Q: The target is a bacterial helix-turn-helix domain-containing protein, possibly just one domain of it: MEDRWLSVNEICTYLGVGRDAVYKWIEMRNMPAHRAGRLWKFKKEEVDQWMRGGGADESSHKSAETGDALHANATNS

The starting design is a 74-residue minibinder: EEEDDSELSDEEASAIFTALQTVKRVWREKGGGRAGKEEVLKEALKELAPDFPSEREARRAARKGWRKFEKEMQ

Here is the predicted structure of the unmutated complex.
């Protein structure tokens, strides 16, 4: 497995989305991204894990990994 | 044959997004709505300038980042 840093365009191609979507996800969905100076870089494995957790929205908000979130829809600790 | 700024490269687009994120963070650190545009840009430029080829480019990216941020706030 390659542990490479992807550019914004590379991550867009990998995910099949446009740059606007990626920017929104970084801002609003905490998509994992790293700064290398003025450039943004991504680790494919981090993005993959984020995607598995429903980071692009869907119903991930209510299926947090709490198991006991029936009456505690809260997010704070 | 020296056409360069006519097309936005991956690096330029990424740099503008970097500036956007920096401007947002500085704005929040300075108290959000209390912080003036010029104050935020000045501080953001200090962080951005070392990472850019020139201060002029860092300033340009910061201004474009601020405009994107303003549109989001509307």
């Amino acid at each position: 497995m390659e542990d490479r840093w992807l550019s914004v365009n590379e991550i867009c191609t990998y995910l099949g989305v446009g740059r606007d979507a990626v920017y929104k996800w970084i801002e609003m969905r905490n998509m994992p991204a790293h700064r290398a100076g003025r450039l943004w870089k991504f680790k494919k494995e981090e993005v993959d894990q984020w995607m598995r957790g429903g980071g692009a929205d869907e119903s991930s908000h209510k299926s947090a990994e709490t198991g006991d979130a029936l009456h505690a829809n809260a997010t704070n600790s | 044959e020296e056409e360069d700024d006519s097309e936005l490269s991956d690096e330029e687009a990424s740099a503008i997004f970097t500036a956007l994120q920096t401007v947002k963070r500085v704005w929040r650190e300075k108290g959000g709505g209390r912080a003036g545009k010029e104050e935020v840009l000045k501080e953001a430029l200090k962080e951005l300038a070392p990472d850019f080829p020139s201060e002029r480019e860092a300033r340009r990216a910061a201004r474009k980042g601020w405009r994107k941020f303003e549109k989001e706030m509307q």

Where does it sit on the target?

A: Its first helix lies across target Y23, I26, L39 and W40, a largely hydrophobic patch bordered by N9, R19 and E27. Its second helix and the following loop meet target R35, G37 and R38. All structures and binding effects here are computed predictions, not measurements. Each round is compared with the reference, the best design so far.

Q: Does binding get worse or better with R25V+L48S+F52Q?

A: Worse, most likely. Binder F52 originally rests against target R38, while binder R25 and L48 make no lasting target contact. The variant cannot be placed reliably. Losing two hydrophobic side chains may loosen the binder's fold, but no single mutation can be blamed.

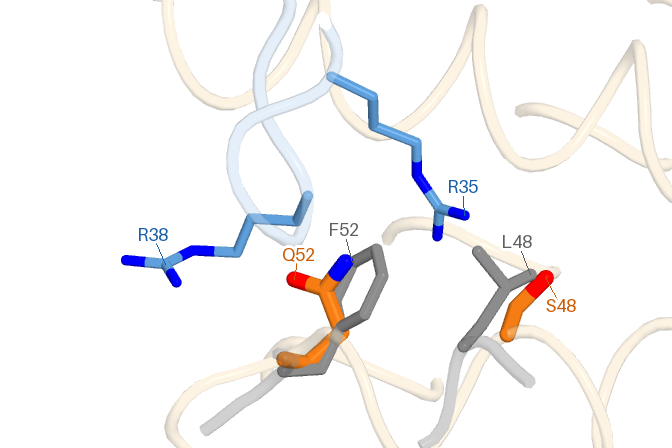
F52Q and L48S near target R35 and R38, with old side chains gray, new ones orange and target residues blue. In every panel, a dashed line is a polar contact in that particular model; only those that persist from model to model count as bonds in the text.

Q: Is E1S an improvement?

A: No, predicted binding is about the same. Neither glutamate nor serine at the binder's tip engages the target steadily. Elsewhere, binder S14 and F17 gain some packing, while binder Q21 loses its hydrogen bond to target E27.

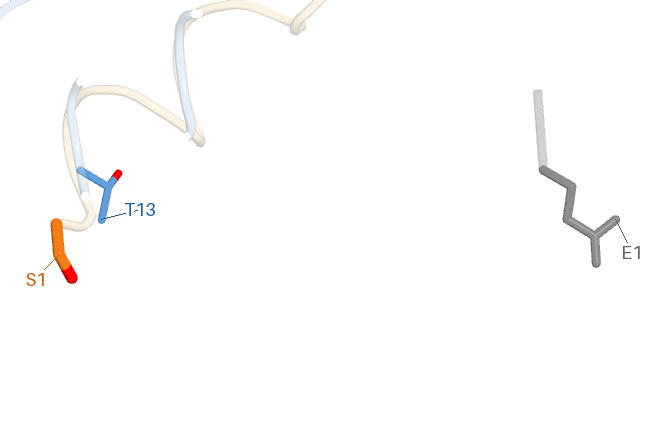
E1S with target T13, the old binder overlaid on the new pose.

Q: Does F52Y bring stronger binding than the reference?

A: No, it roughly matches the reference in the prediction. Either ring lies against target R38, so the added hydroxyl seems to offer little. The starting design stays.

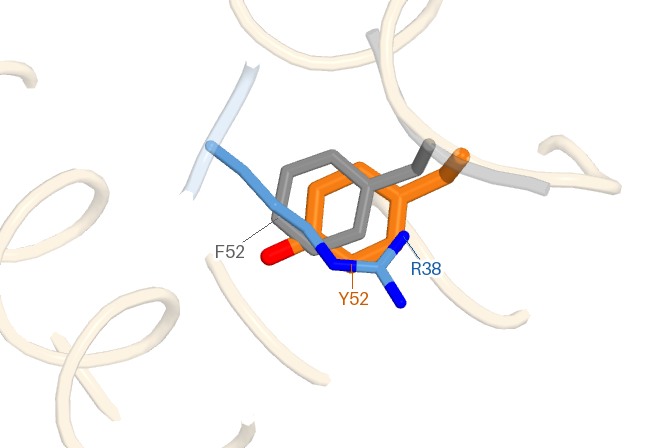
F52Y beside target R38, the old binder overlaid on the new pose.

Q: Does S14D raise binding?

A: It does, by a large predicted margin, and becomes the reference. Serine touches target L39 and hydrogen-bonds to the W40 backbone. Aspartate keeps both contacts, adds packing against target V8 and W40, and hydrogen-bonds with Y23. Its branched carboxylate probably bridges partners that one hydroxyl cannot span. Nearby, binder D10 gains a salt bridge to target R19.

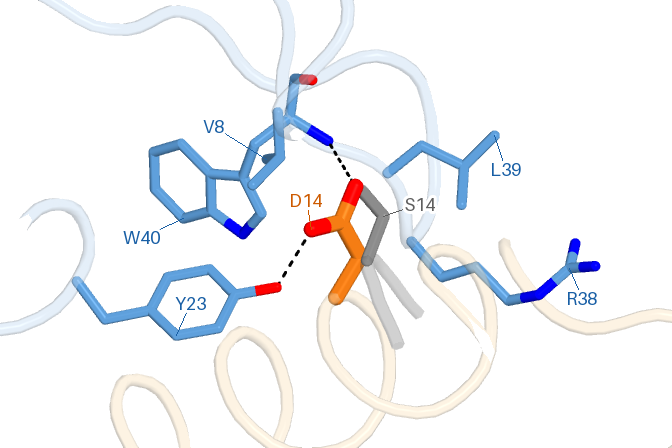
S14D among target V8, Y23, R38, L39 and W40.

Q: Is A15I+F17W+T22W worse at binding than the reference?

A: Yes, it is predicted to be far worse. Binder position 15 still meets target R38, W17 keeps target Y23, I26 and W40 but not E27, and W22 leans on target R35, which threonine only grazes. However, binder L8, A13 and P53 lose contacts with target R19, Y23 and R38, respectively. The combined bulk may keep the helix from settling.

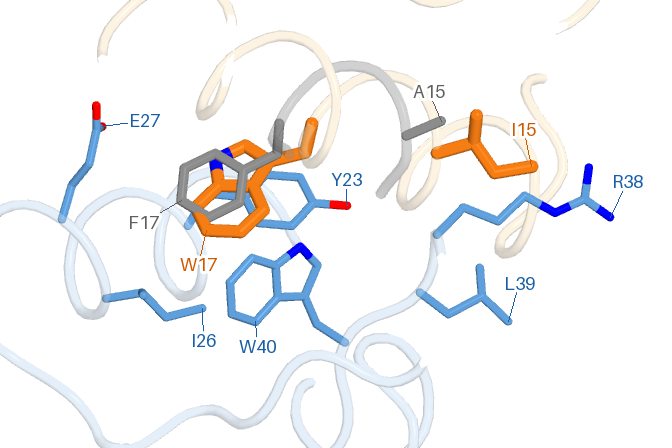
F17W and A15I with target Y23, I26, E27, R38, L39 and W40.

Q: Is complex formation favored or disfavored by E11F+A13F+D14Y?

A: Strongly disfavored, by prediction. In the reference, binder E11 touches target L39, binder A13 fits against target R19 and Y23, and binder D14 links target Y23 and W40. The variant has no dependable pose. Three aromatic rings plausibly crowd this surface, and the bridging carboxylate is gone too.

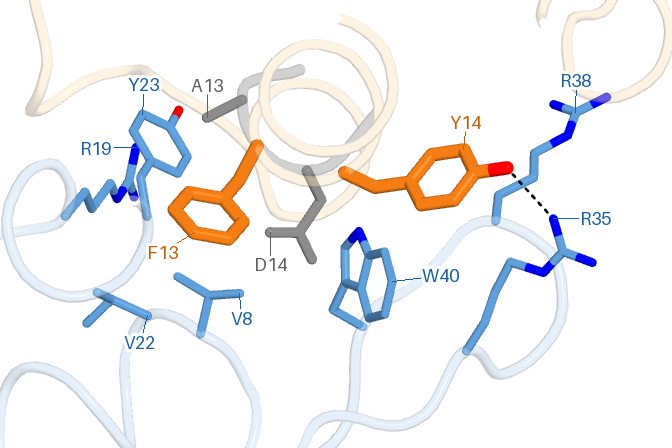
D14Y and A13F amid target residues including V8, R19, Y23 and W40.

Q: Does binding get worse or better with Q21L+K64L?

A: Better, most likely, and both mutations carry forward. Binder Q21 touches target E27, whereas leucine also reaches target W40, whose ring suits a nonpolar neighbor. Binder position 64 has no steady target contact before or after. That points toward L21, though this round cannot separate the two.

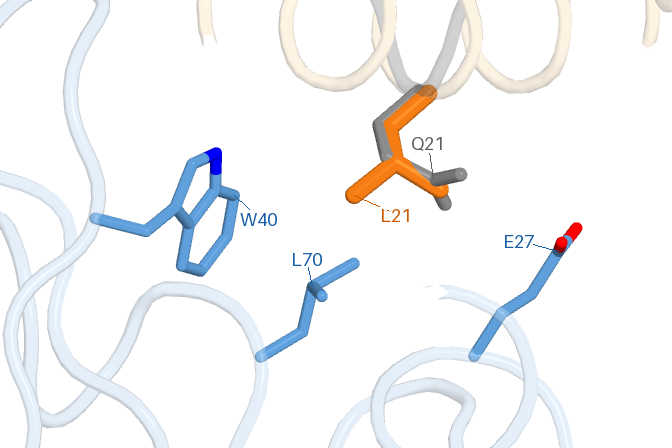
Q21L with target E27, W40 and L70, the old binder overlaid on the new pose.

Q: Does A13D+T18Y represent an improvement?

A: No, a predicted regression. Binder D13 adds a salt bridge to target R19, but binder D5 and L8 lose their backbone hydrogen bonds to that arginine. Binder Y18 packs against target R35, R38 and W40, yet lacks threonine's hydrogen bonds to W40 and the R38 backbone. The gains apparently fail to repay those losses.

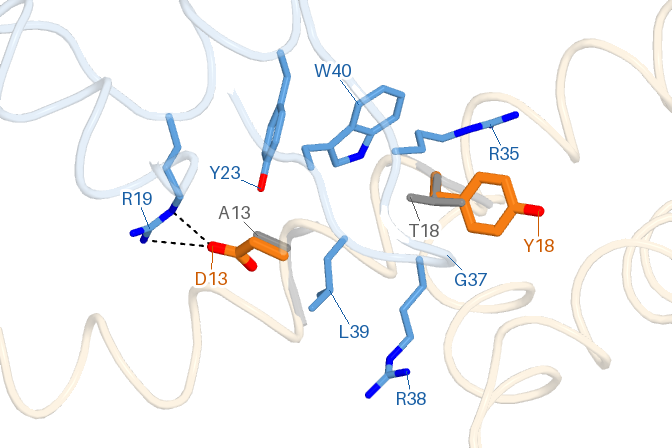
T18Y and A13D amid target residues including R19, Y23, R38 and W40.

Q: Does S9T strengthen binding?

A: No, computed binding stays level, and the reference stands. Both side chains only brush target R19 from the binder's loop, so the extra methyl group probably has little to grip.

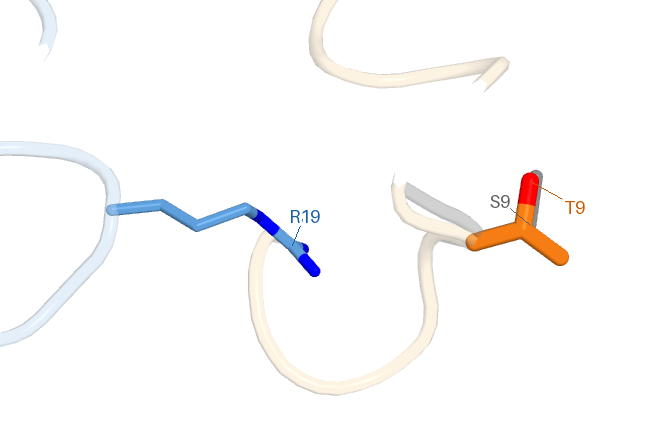
S9T beside target R19.

Q: Say whether E2P+D10P+A13S raises binding.

A: It does in the prediction, and all three join the reference. Binder S13 keeps alanine's contacts and adds a hydrogen bond to target R19. Binder P10 still touches target N9 but gives up aspartate's hydrogen bond there, its packing on target V8 and its salt bridge to R19. Binder D5 also loses its backbone bond to that arginine, and position 2 stays unengaged. Proline often suits a helix's first turn, which may offset the losses, but individual contributions are unknown.

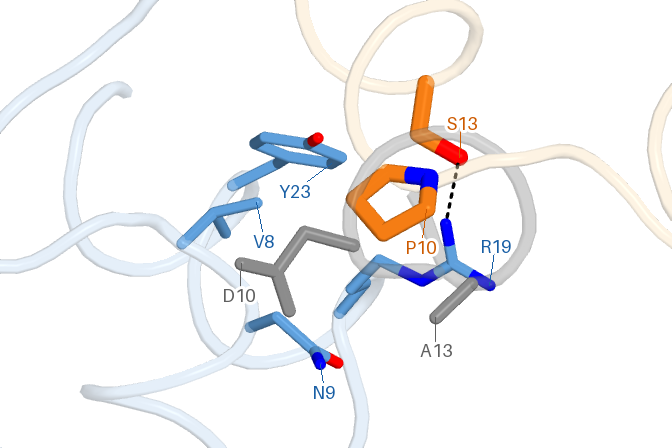
D10P and A13S with target V8, N9, R19 and Y23.

Q: On this background, is E1S worse than the reference?

A: No, it is predicted to be better this time, and it is kept. Neither residue holds a steady target contact, so the contacts do not explain why a previously neutral mutation now helps.

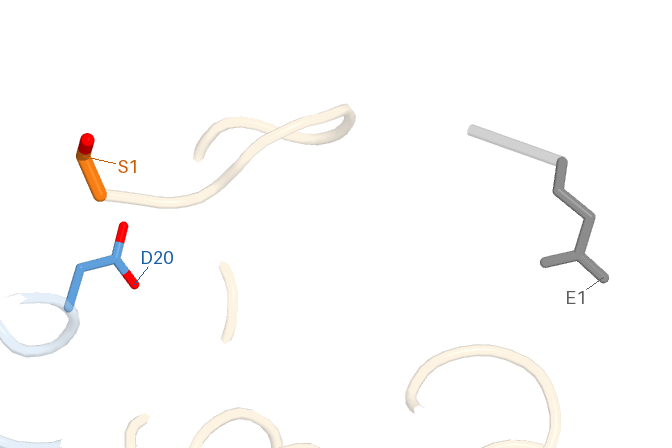
E1S with target D20, the old binder overlaid on the new pose.

Q: Does A15V+L48I favor or disfavor the complex?

A: It heavily disfavors the modelled complex. Binder V15 touches target R38 as alanine does, binder I48 loses leucine's faint contact with target R35, and binder D51 gains a backbone hydrogen bond to target R38. These small changes do not account for the drop. Both new side chains branch close to the backbone, which helices tend to tolerate less well.

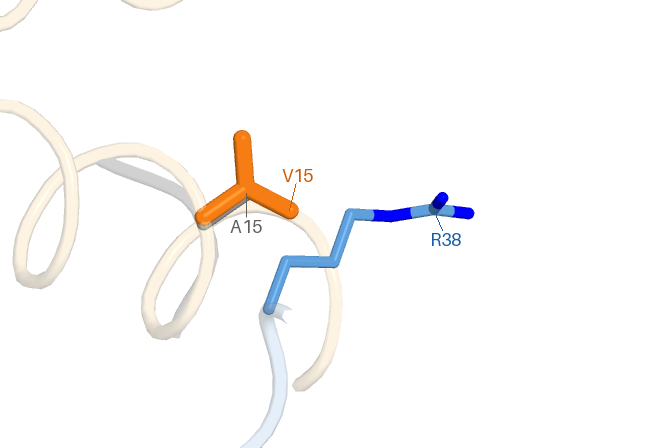
A15V beside target R38.

Q: Is binding worse or better with E11N+L21Q?

A: Worse, the prediction says. Binder position 11 touches target L39 either way. Binder L21 lies against target E27 and W40, whereas glutamine only skims E27, and binder L8 and S9 lose backbone bonds to target R19. This fits a preference for leucine at 21, although again another mutation comes along.

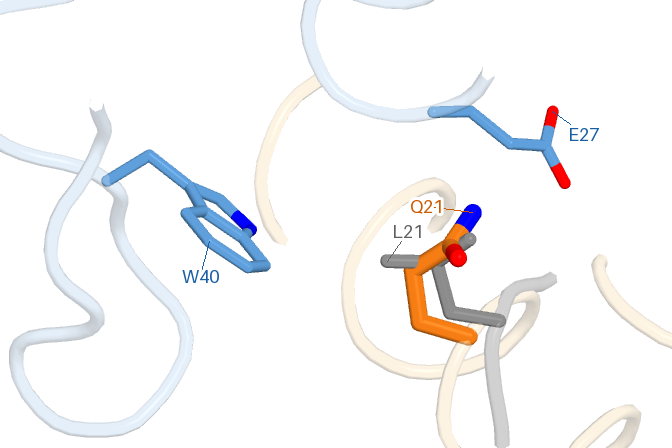
L21Q with target E27 and W40.

Q: Is F17M an improvement?

A: No, a large predicted regression. Binder F17 nestles among target Y23, I26, E27 and W40, and with methionine no trustworthy pose emerges. Hydrophobicity alone seems insufficient: a flexible chain probably cannot replace a flat, rigid ring among these aromatic neighbors.

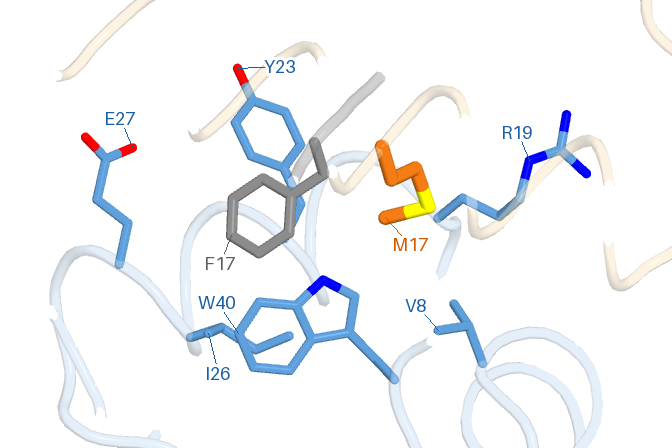
F17M with target V8, R19, Y23, I26, E27 and W40.

Q: Does E11Y+D51E bring about stronger binding?

A: No, computed binding weakens sharply. Binder Y11 keeps the contact with target L39. Binder E51 still touches target G37 but loses aspartate's salt bridge to R35, suggesting that length matters as well as charge. Binder S9 and P10 also lose contacts with target R19. Either mutation could be responsible.

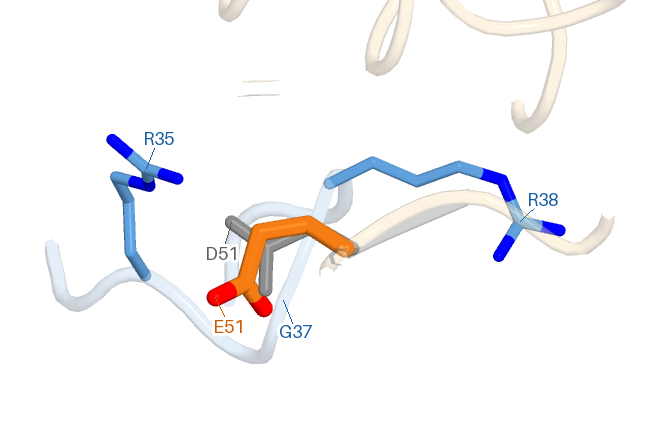
D51E with target R35, G37 and R38.

Q: Does K24H raise binding?

A: It doesn't; it lowers predicted binding greatly. Lysine forms a salt bridge with target E27. Histidine, shorter and mostly uncharged, merely touches E27 and hydrogen-bonds to target Y23. The binder shifts: its S13 and D14 gain bonds to target R19 while its L8 and S9 lose theirs, and its P10 leaves target N9. The lysine's salt bridge probably helps hold the helix in register.

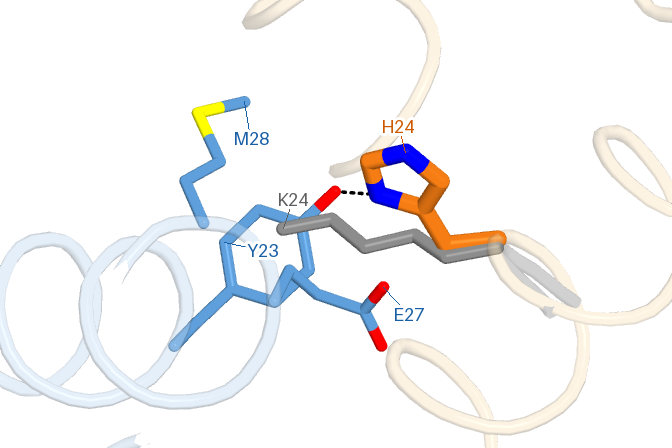
K24H with target Y23, E27 and M28, the old binder overlaid on the new pose.

Q: Which design is best overall?

A: The one carrying E1S+E2P+D10P+A13S+S14D+Q21L+K64L: SPEDDSELSPEESDAIFTALLTVKRVWREKGGGRAGKEEVLKEALKELAPDFPSEREARRAARLGWRKFEKEMQ

It is predicted to bind far better than the start, with a confidently modelled interface.

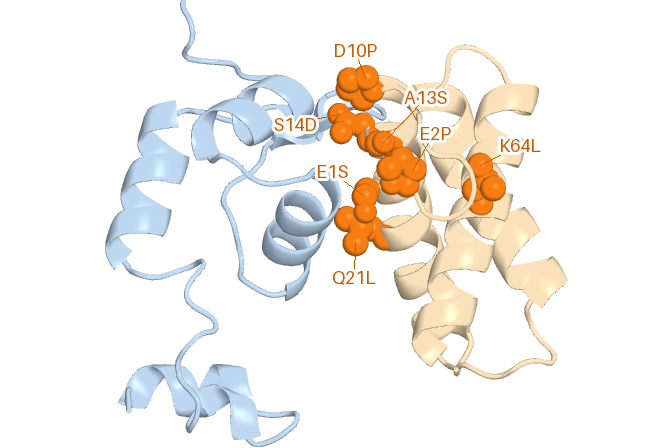
The final complex, with the target pale blue, the binder pale orange and side chains that differ from the start as orange spheres.

Q: What does this target want from a binder?

A: The predictions favor a helix with aspartate at 14 linking target Y23 to the W40 backbone, and phenylalanine at 17 against target Y23, I26 and W40. Lysine at 24 pairs with target E27. Rounds with combined mutations also support, less directly, threonine at 18 for hydrogen bonds, leucine at 21 against target W40, aspartate at 51 facing target R35, and small residues at 13 and 15.

They disfavor crowding that helix face with bulky side chains, swapping the ring at 17 for a flexible chain, and giving up the flanking salt bridges. Several poorer variants also lose backbone bonds between the binder's opening loop and target R19, so those at positions 8 and 9 look worth preserving.